The target is elongation factor 1-beta from Methanosphaerula palustris, a nucleotide exchange factor in protein synthesis.

Target sequence: MGSVALILKVMPESPDVDLEALKAAMRAKVPSIQDIQEEPIGFGLKALKVMAVVSDQGGETDALEEALSSIEGVERAEIAELTLT

The starting design was a helical minibinder of 88 residues: SSRRERLRREAARAVLDFVARGGRSERAMERFVRALAALVVELELPDGSEELRRRREEELVELARELARLNPRGYVNAAMKIVEKAAQ

The two are predicted to dock like this:
């Protein structure tokens, strides 16, 4: 029963999305978040790079990705890196 | 400038055509990514050398293709904002 360290890339649906409000919503919905960093990607868009640690059991990684994807203002959340710990 | 205004209109038409085709037309997507890249280069490097502008344009095209595939809503919304700002 190990844990998985995840790095996710969260893409806002618009450059006008309030990133501080989005970060707060993400932390409220996903308590396992360890860190969130802004990453400029171009065209006035910024991605959010999210580090989280979850159990490797029962679809926990998929559930986390889905939870982030469901937040208002998020167009796409996807796991970029996954490491067993 | 008249070059900026031409490029703005081309980008505006291209983004609308891409959206009108449901974001699934490869040909409309290619026109959009190239038109937006050209506009952005004009905004960033209006006095840049031809070589510098061309190199930047290709970088932006590659980025735009990835965004259009993975993040079409974010990309369209960003493009609309750029087109709007270029008109001012």
């Amino acid at each position: 029963m190990g844990s998985v360290a995840l790095i996710l890339k969260v893409m806002p649906e618009s450059p006008d999305v309030d990133l501080e409000a989005l970060k707060a919503a993400m932390r409220a919905k996903v308590p396992s978040i360890q860190d969130i960093q802004e990453e400029p990607i171009g065209f006035g868009l910024k991605a959010l790079k999210v580090m989280a640690v979850v159990s490797d059991q029962g679809g926990e990684t998929d559930a986390l990705e889905e939870a982030l994807s469901s937040i208002e203002g998020v167009e796409r959340a996807e796991i970029a890196e996954l490491t067993l710990t | 400038s008249s070059r900026r205004e031409r490029l703005r209109r081309e980008a505006a038409r291209a983004v609308l055509d891409f959206v009108a085709r449901g974001g699934r037309s490869e040909r409309a997507m290619e026109r959009f990514v190239r038109a937006l890249a050209a506009l952005v280069v004009e905004l960033e490097l209006p006095d840049g050398s031809e070589e510098l502008r061309r190199r930047r344009e290709e970088e932006l095209v590659e980025l735009a293709r990835e965004l259009a595939r993975l993040n079409p809503r974010g990309y369209v919304n960003a493009a609309m904002k750029i087109v709007e700002k270029a008109a001012q």

The site on the target comprised the strand residues Lys9, Met11, Pro12, Ile41, Gly42, Leu45, Glu75 and Arg76, and the loop residues Glu13, Ser14, Pro15, Asp16 and Phe43. All structures and binding outcomes here were computed, and none was measured in an assay. Each variant was one edit to the current lead, the best design up to that point, beginning with the starting design.

## Variant 1: L67Q

Leu67, in binder helix 3, packed against target Phe43. The predicted effect of L67Q on binding was strongly unfavorable, and the edit was dropped. The binder could no longer be placed on the target with confidence. A polar amide was probably a poor substitute for leucine against an aromatic ring.

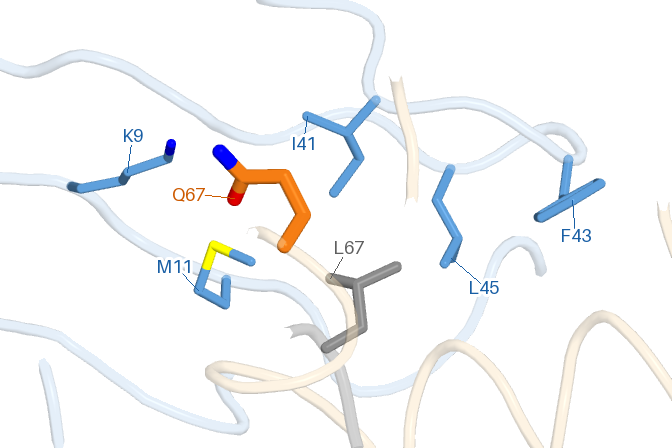
L67Q near target Met11, Ile41, Phe43 and Leu45, with the old side chain in gray, the new one in orange and target residues in blue. The close-ups each come from a single predicted structure, whose polar contacts are dashed; the discussion ignores those that don't recur across predictions.

## Variant 2: I82L

Ile82, in binder helix 4, also touched target Phe43. Placed in the current lead, I82L shifted predicted binding sharply for the worse and was not kept. No reliable bound structure emerged. Since the two side chains differ only in branching, shape may have mattered here as well as hydrophobicity.

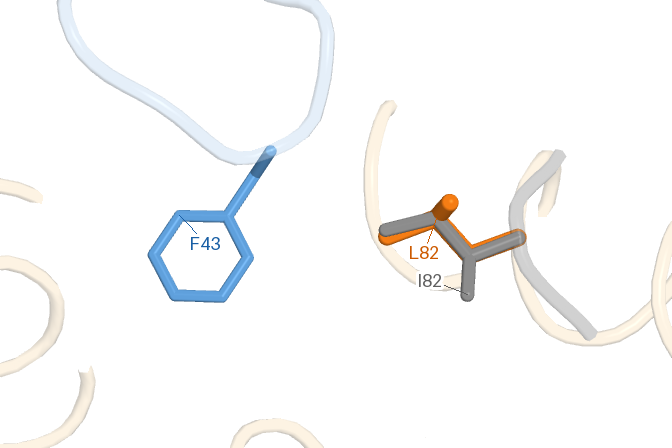
I82L beside target Phe43.

## Variant 3: K81I

Lys81, in binder helix 4, lay against target Pro15 and Asp16 and formed a salt bridge with the latter. With K81I, the modelled association seemed to deteriorate greatly, so lysine stayed. The bound arrangement was too uncertain to interpret. A branched hydrophobic group may have been ill suited to a place beside a carboxylate.

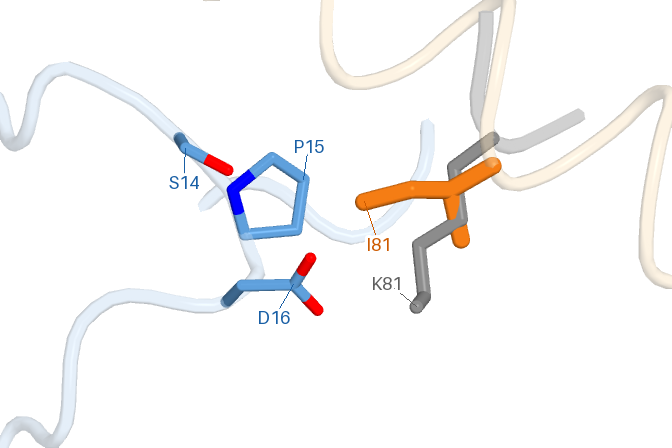
K81I with target Ser14, Pro15 and Asp16.

## Variant 4: N77R

Asn77, in binder helix 4, hydrogen bonded to the backbone of target Glu13 and touched Ser14. N77R had a strongly unfavorable computed effect on binding and was discarded. The arginine reached target Ser14 and Pro15 and paired with Asp16, but the backbone bond was gone. Binder Arg73 also lost its salt bridge to target Glu13 and its contacts with Glu75. These losses apparently outweighed new contacts from binder Leu67, Leu70 and Tyr75.

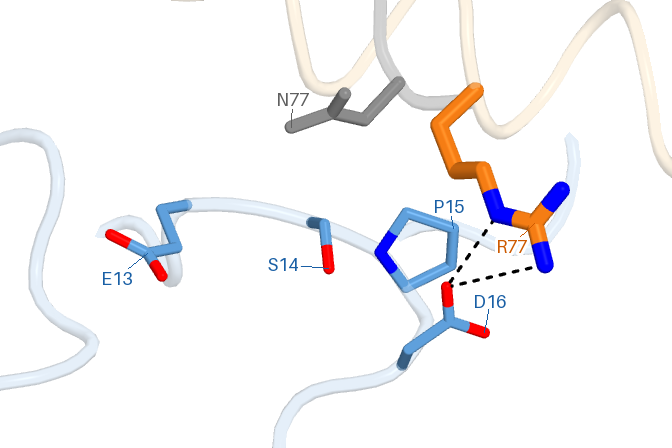
N77R with target Glu13, Ser14, Pro15 and Asp16.

## Variant 5: N71Y

Asn71, in the loop between binder helices 3 and 4, touched target Met11 and hydrogen bonded to Glu75. N71Y shifted predicted binding favorably, and this variant became the current lead. Tyrosine gave up the hydrogen bond but packed against both Met11 and Arg76 of the target, while binder Leu70 gained a backbone hydrogen bond with Arg76. The broad ring probably covered these long side chains better than a small amide could.

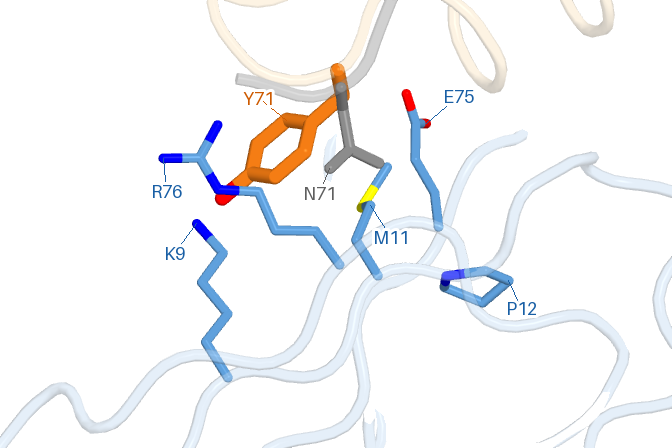
N71Y with target Met11, Glu75 and Arg76.

## Variant 6: A78Y

Ala78, in binder helix 4, sat against target Pro15, Phe43 and Leu45. With A78Y, the computed association seemed to weaken severely, and the edit was rejected. Tyrosine kept Pro15 and Phe43 but lost Leu45. Although binder Tyr75 now reached target Phe43, binder Leu36 and Val40 came away from it, and Leu63 left target Ile41. The large ring likely wedged the surfaces apart.

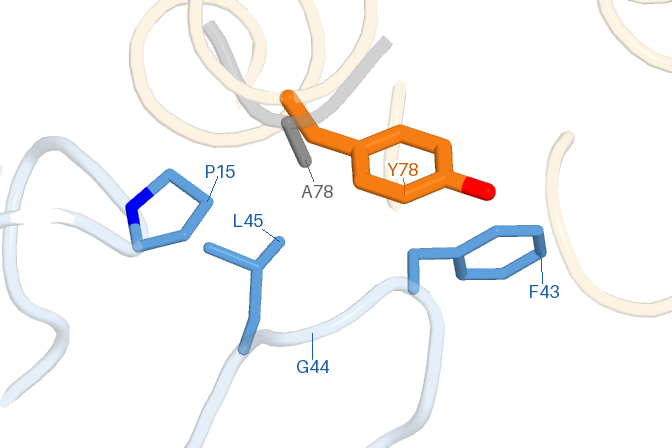
A78Y with target Pro15, Phe43 and Leu45.

## Variant 7: R27E

Arg27, in binder helix 2, had no consistent contact with the target. The predicted effect of R27E on binding was essentially null, and the current lead was unchanged. Glutamate made no lasting contact either, so the charge reversal was presumably too distant to matter.

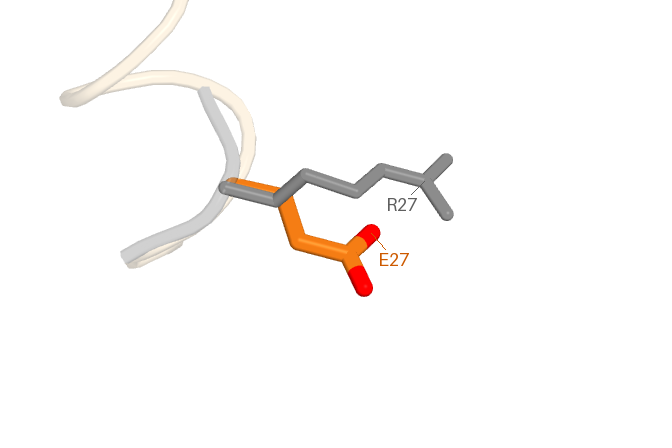
R27E, with no target residue near enough to be drawn.

## Variant 8: A78I

A78I replaced the binder alanine nestled among target Pro15, Phe43 and Leu45. In the current lead, it shifted modelled binding far in the unfavorable direction, so alanine remained. Isoleucine touched the same three residues, but binder Ile82 lost target Phe43. Binder Leu63 moved from target Ile41 to Gly42, and binder Tyr71 picked up Ile41. As with tyrosine, extra bulk here appeared to disturb the surrounding packing.

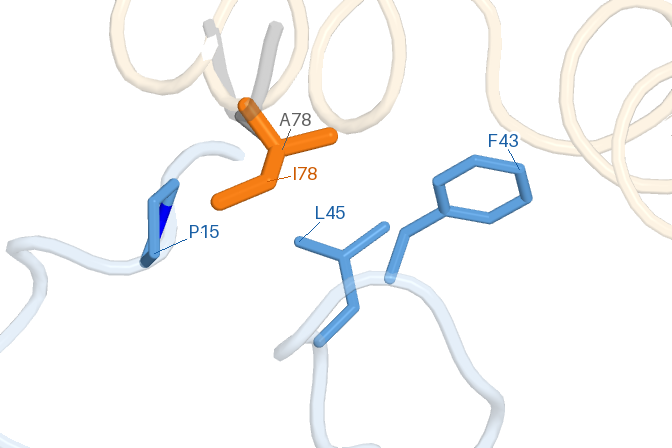
A78I with target Pro15, Phe43 and Leu45.

## Variant 9: G74A

Gly74, early in binder helix 4, used its backbone to hydrogen bond with target Glu75 and the backbone of Glu13. With G74A, the predicted association seemed to improve, and the edit joined N71Y in the current lead. Alanine preserved both bonds and added packing against target Met11, Glu13 and Leu45. Its methyl group probably filled a small gap, and may also have steadied the helix.

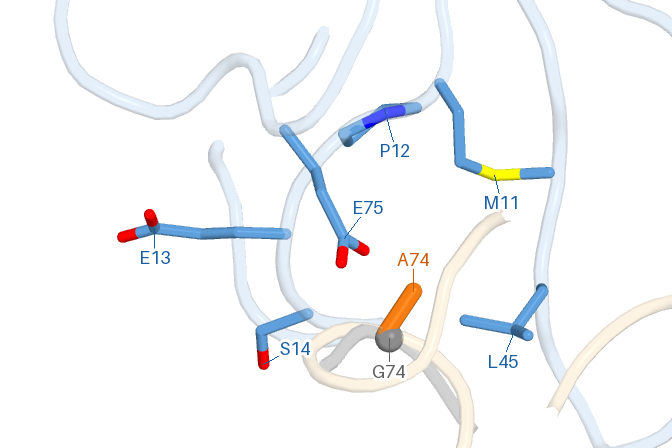
G74A with target Met11, Glu13, Leu45 and Glu75.

## Variant 10: A64L

Ala64, in binder helix 3, touched target Phe43. The computed effect of A64L on binding was strongly unfavorable, and it was not carried forward. Leucine still met Phe43, but binder Leu36 lost that ring and Leu63 lost target Ile41. The larger side chain seemed to hold its neighbors away from the target.

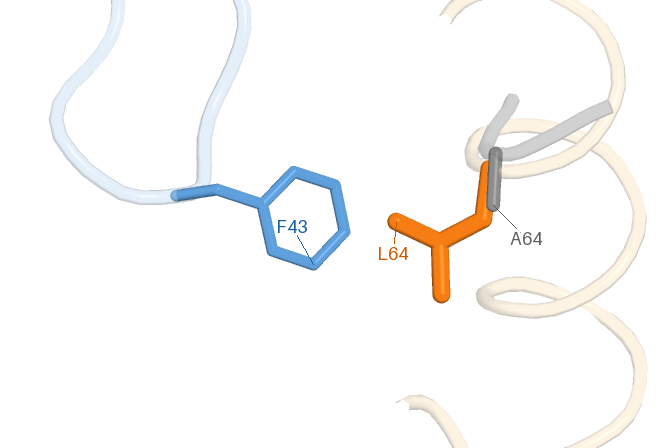
A64L beside target Phe43.

## Variant 11: N77R

N77R was made again, now in a binder carrying Tyr71 and Ala74, where Asn77 still bonded to the target Glu13 backbone and touched Ser14. It left predicted binding about where it was and was not adopted. This time arginine kept both contacts and added a salt bridge to Glu13, while binder Arg73 gained one to target Glu75. Retaining the backbone bond may explain why the earlier penalty disappeared.

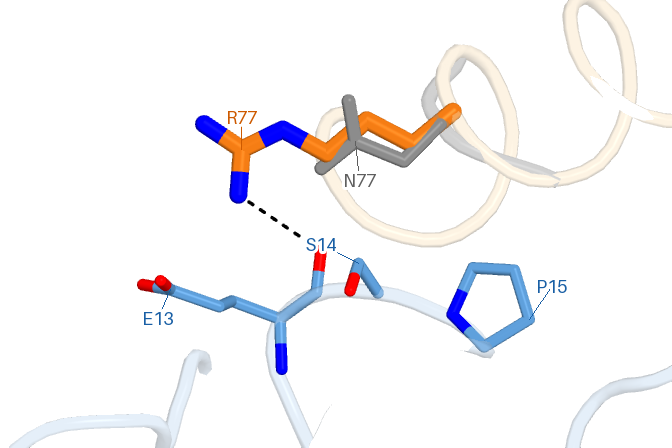
N77R with target Glu13, Ser14 and Pro15.

## Variant 12: Y75L

Tyr75, in binder helix 4, only grazed target Leu45. With Y75L, the modelled association seemed to strengthen, and the edit entered the current lead alongside N71Y and G74A. Leucine packed against target Phe43. A compact aliphatic side chain probably fitted the hydrophobic cluster around that ring better than the long, rigid phenol had.

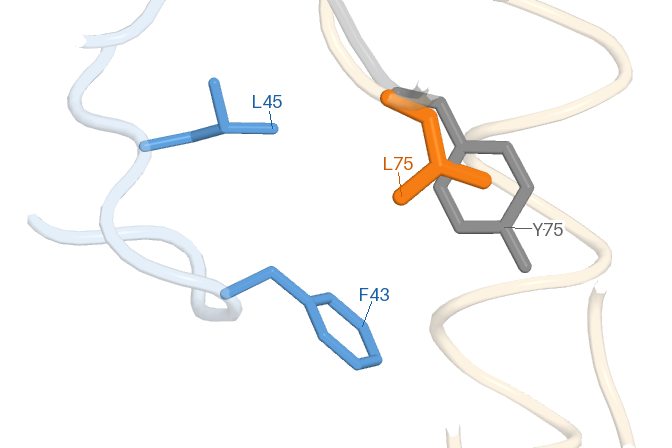
Y75L with target Phe43 and Leu45.

## Variant 13: L75R

L75R replaced the binder leucine that now rested on target Phe43. Its predicted effect on binding was strongly unfavorable, so Leu75 stayed. Arginine found no stable partner on the target, although binder Arg73 gained a salt bridge to target Glu75. The likely costs were lost packing and a charge beside a nonpolar patch.

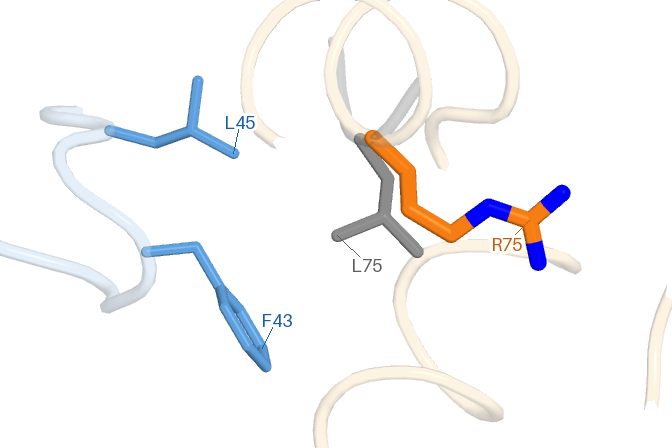
L75R with target Phe43 and Leu45.

## Variant 14: A74K

Binder Ala74 fitted against target Met11, Glu13 and Leu45 and made backbone hydrogen bonds to Glu13 and Glu75. Placed in the current lead, A74K shifted computed binding steeply downward and was dropped. There was no dependable model of the complex to inspect. Lysine was plausibly too long and too polar for a space that suited a methyl group.

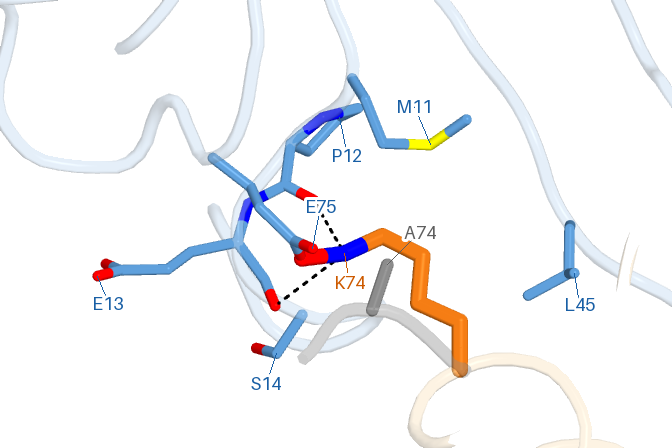
A74K with target Met11, Glu13, Leu45 and Glu75.

## Variant 15: N77R

N77R was repeated with Leu75 also in the binder, again replacing an asparagine that contacted target Ser14 and the Glu13 backbone. The predicted association seemed to hold, and the current lead kept Asn77. Arginine preserved the hydrogen bond and the packing and formed a salt bridge with Glu13. That charge pair apparently added little, as is common where water competes for both partners.

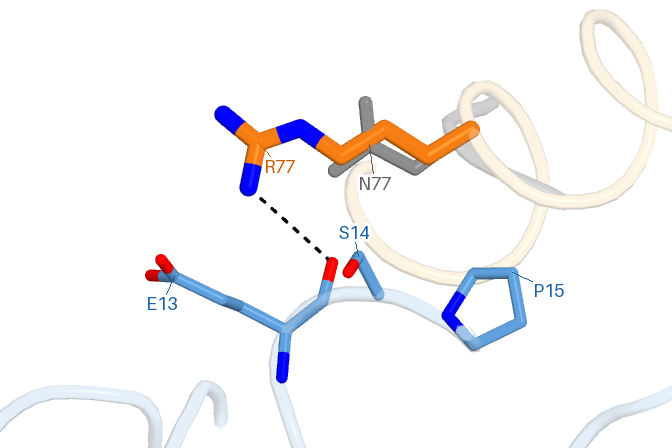
N77R beside target Glu13, Ser14 and Pro15.

## Variant 16: A12R

Ala12, in binder helix 1, made no sustained contact with the target. A12R had no appreciable computed effect on binding and was not retained. Arginine did not engage the target either, consistent with a position outside the interface.

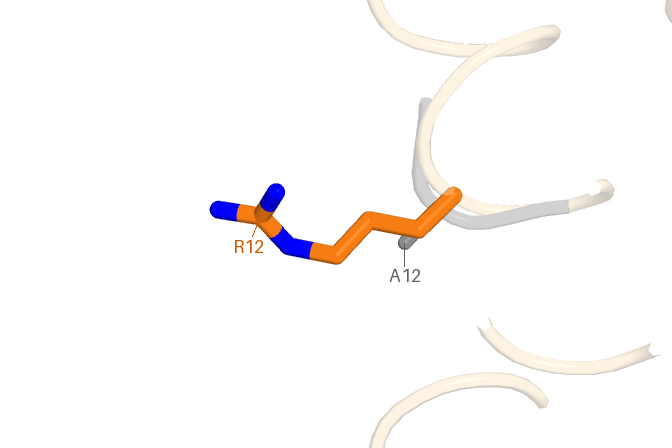
A12R, with no target residue close enough to appear.

## Variant 17: K81S

Binder Lys81 still touched target Pro15 and paired with Asp16. K81S left modelled binding roughly unchanged, and the current lead stood. Serine only brushed those two residues, which suggested that the salt bridge was dispensable in this design. The earlier K81I result may therefore have reflected isoleucine itself, or a less tolerant starting interface.

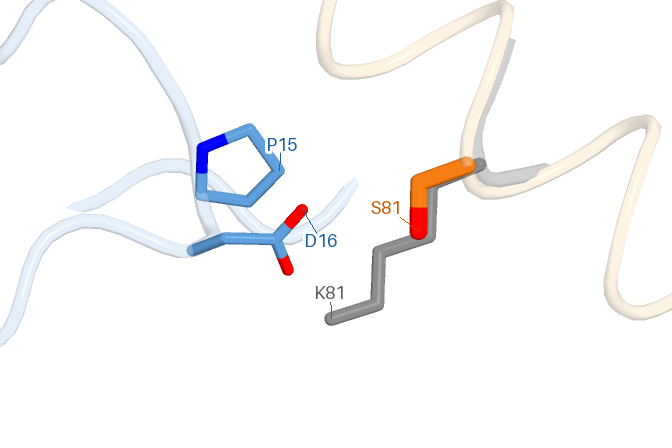
K81S with target Pro15 and Asp16.

## Variant 18: K81R

K81R kept the positive charge of the binder lysine lying against target Pro15 and Asp16. With this edit, the predicted association seemed to stay level, and lysine was retained. Arginine kept the packing and salt bridge with Asp16 but lost Pro15. The position appeared to accept several polar side chains.

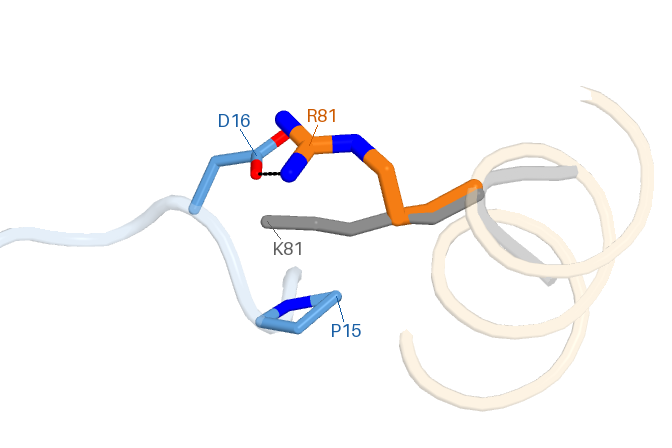
K81R with target Pro15 and Asp16.

## Variant 19: A74Y

A74Y put an aromatic ring where the binder's alanine met target Met11, Glu13 and Leu45. The predicted effect on binding was strongly unfavorable, and Ala74 stayed. Tyrosine additionally touched target Pro12, Ser14, Pro15 and Lys46 and hydrogen bonded to the Lys46 backbone. It kept the bond to target Glu75 but lost the one to the Glu13 backbone. Binder Ala78 also left target Pro15 and Phe43, and binder Leu67 left target Ile41. The ring probably made its contacts by displacing helix 4.

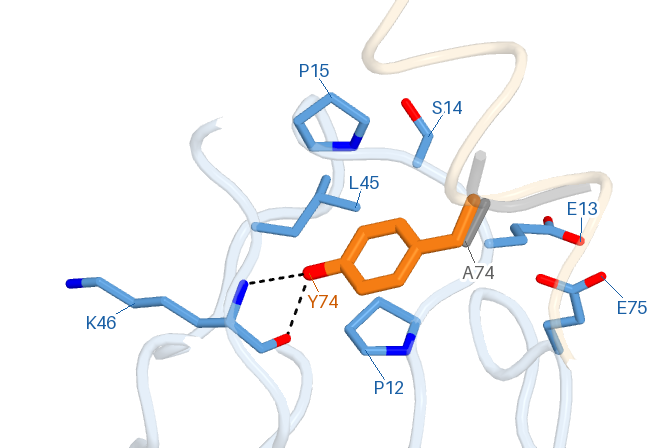
A74Y with target Pro12, Glu13, Ser14, Pro15, Leu45, Lys46 and Glu75.

## The final design

The best design overall was variant 12, which combined N71Y, G74A and Y75L. Its predicted binding was far better than that of the starting design, and its interface was modelled with confidence.

Final sequence: SSRRERLRREAARAVLDFVARGGRSERAMERFVRALAALVVELELPDGSEELRRRREEELVELARELARLYPRALVNAAMKIVEKAAQ

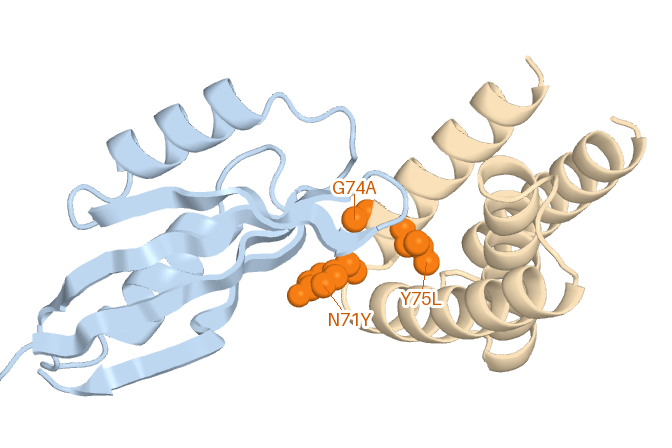
The final complex, with the target in pale blue, the binder in pale orange and the side chains that differ from the start as orange spheres.

## What the target wants from a binder

The predictions favored a close hydrophobic pocket around target Phe43, formed by binder Leu36, Val40, Leu60, Leu63, Ala64, Leu67, Leu75, Ala78 and Ile82. Among the residues compared, they preferred leucine at 67 and 75, isoleucine at 82, and alanine at 64 and 78.

Beside that pocket, they favored tyrosine at binder position 71, lying against target Met11 and Arg76, and alanine at 74, which added packing while keeping its backbone bonds to target Glu13 and Glu75. Binder Arg73 and Asn77 completed the polar network around Glu13. Arginine was tolerated at 77 only in designs where the bond to the Glu13 backbone survived, and in the final design position 81 accepted lysine, arginine or serine.

The predictions argued against bulky side chains at binder positions 64, 74 and 78, glutamine or arginine in the pocket at 67 and 75 respectively, and, at least in the starting design, isoleucine at 81. Extra salt bridges brought no clear predicted gain. The favored edits added nonpolar contact while leaving the neighboring packing and backbone hydrogen bonds in place.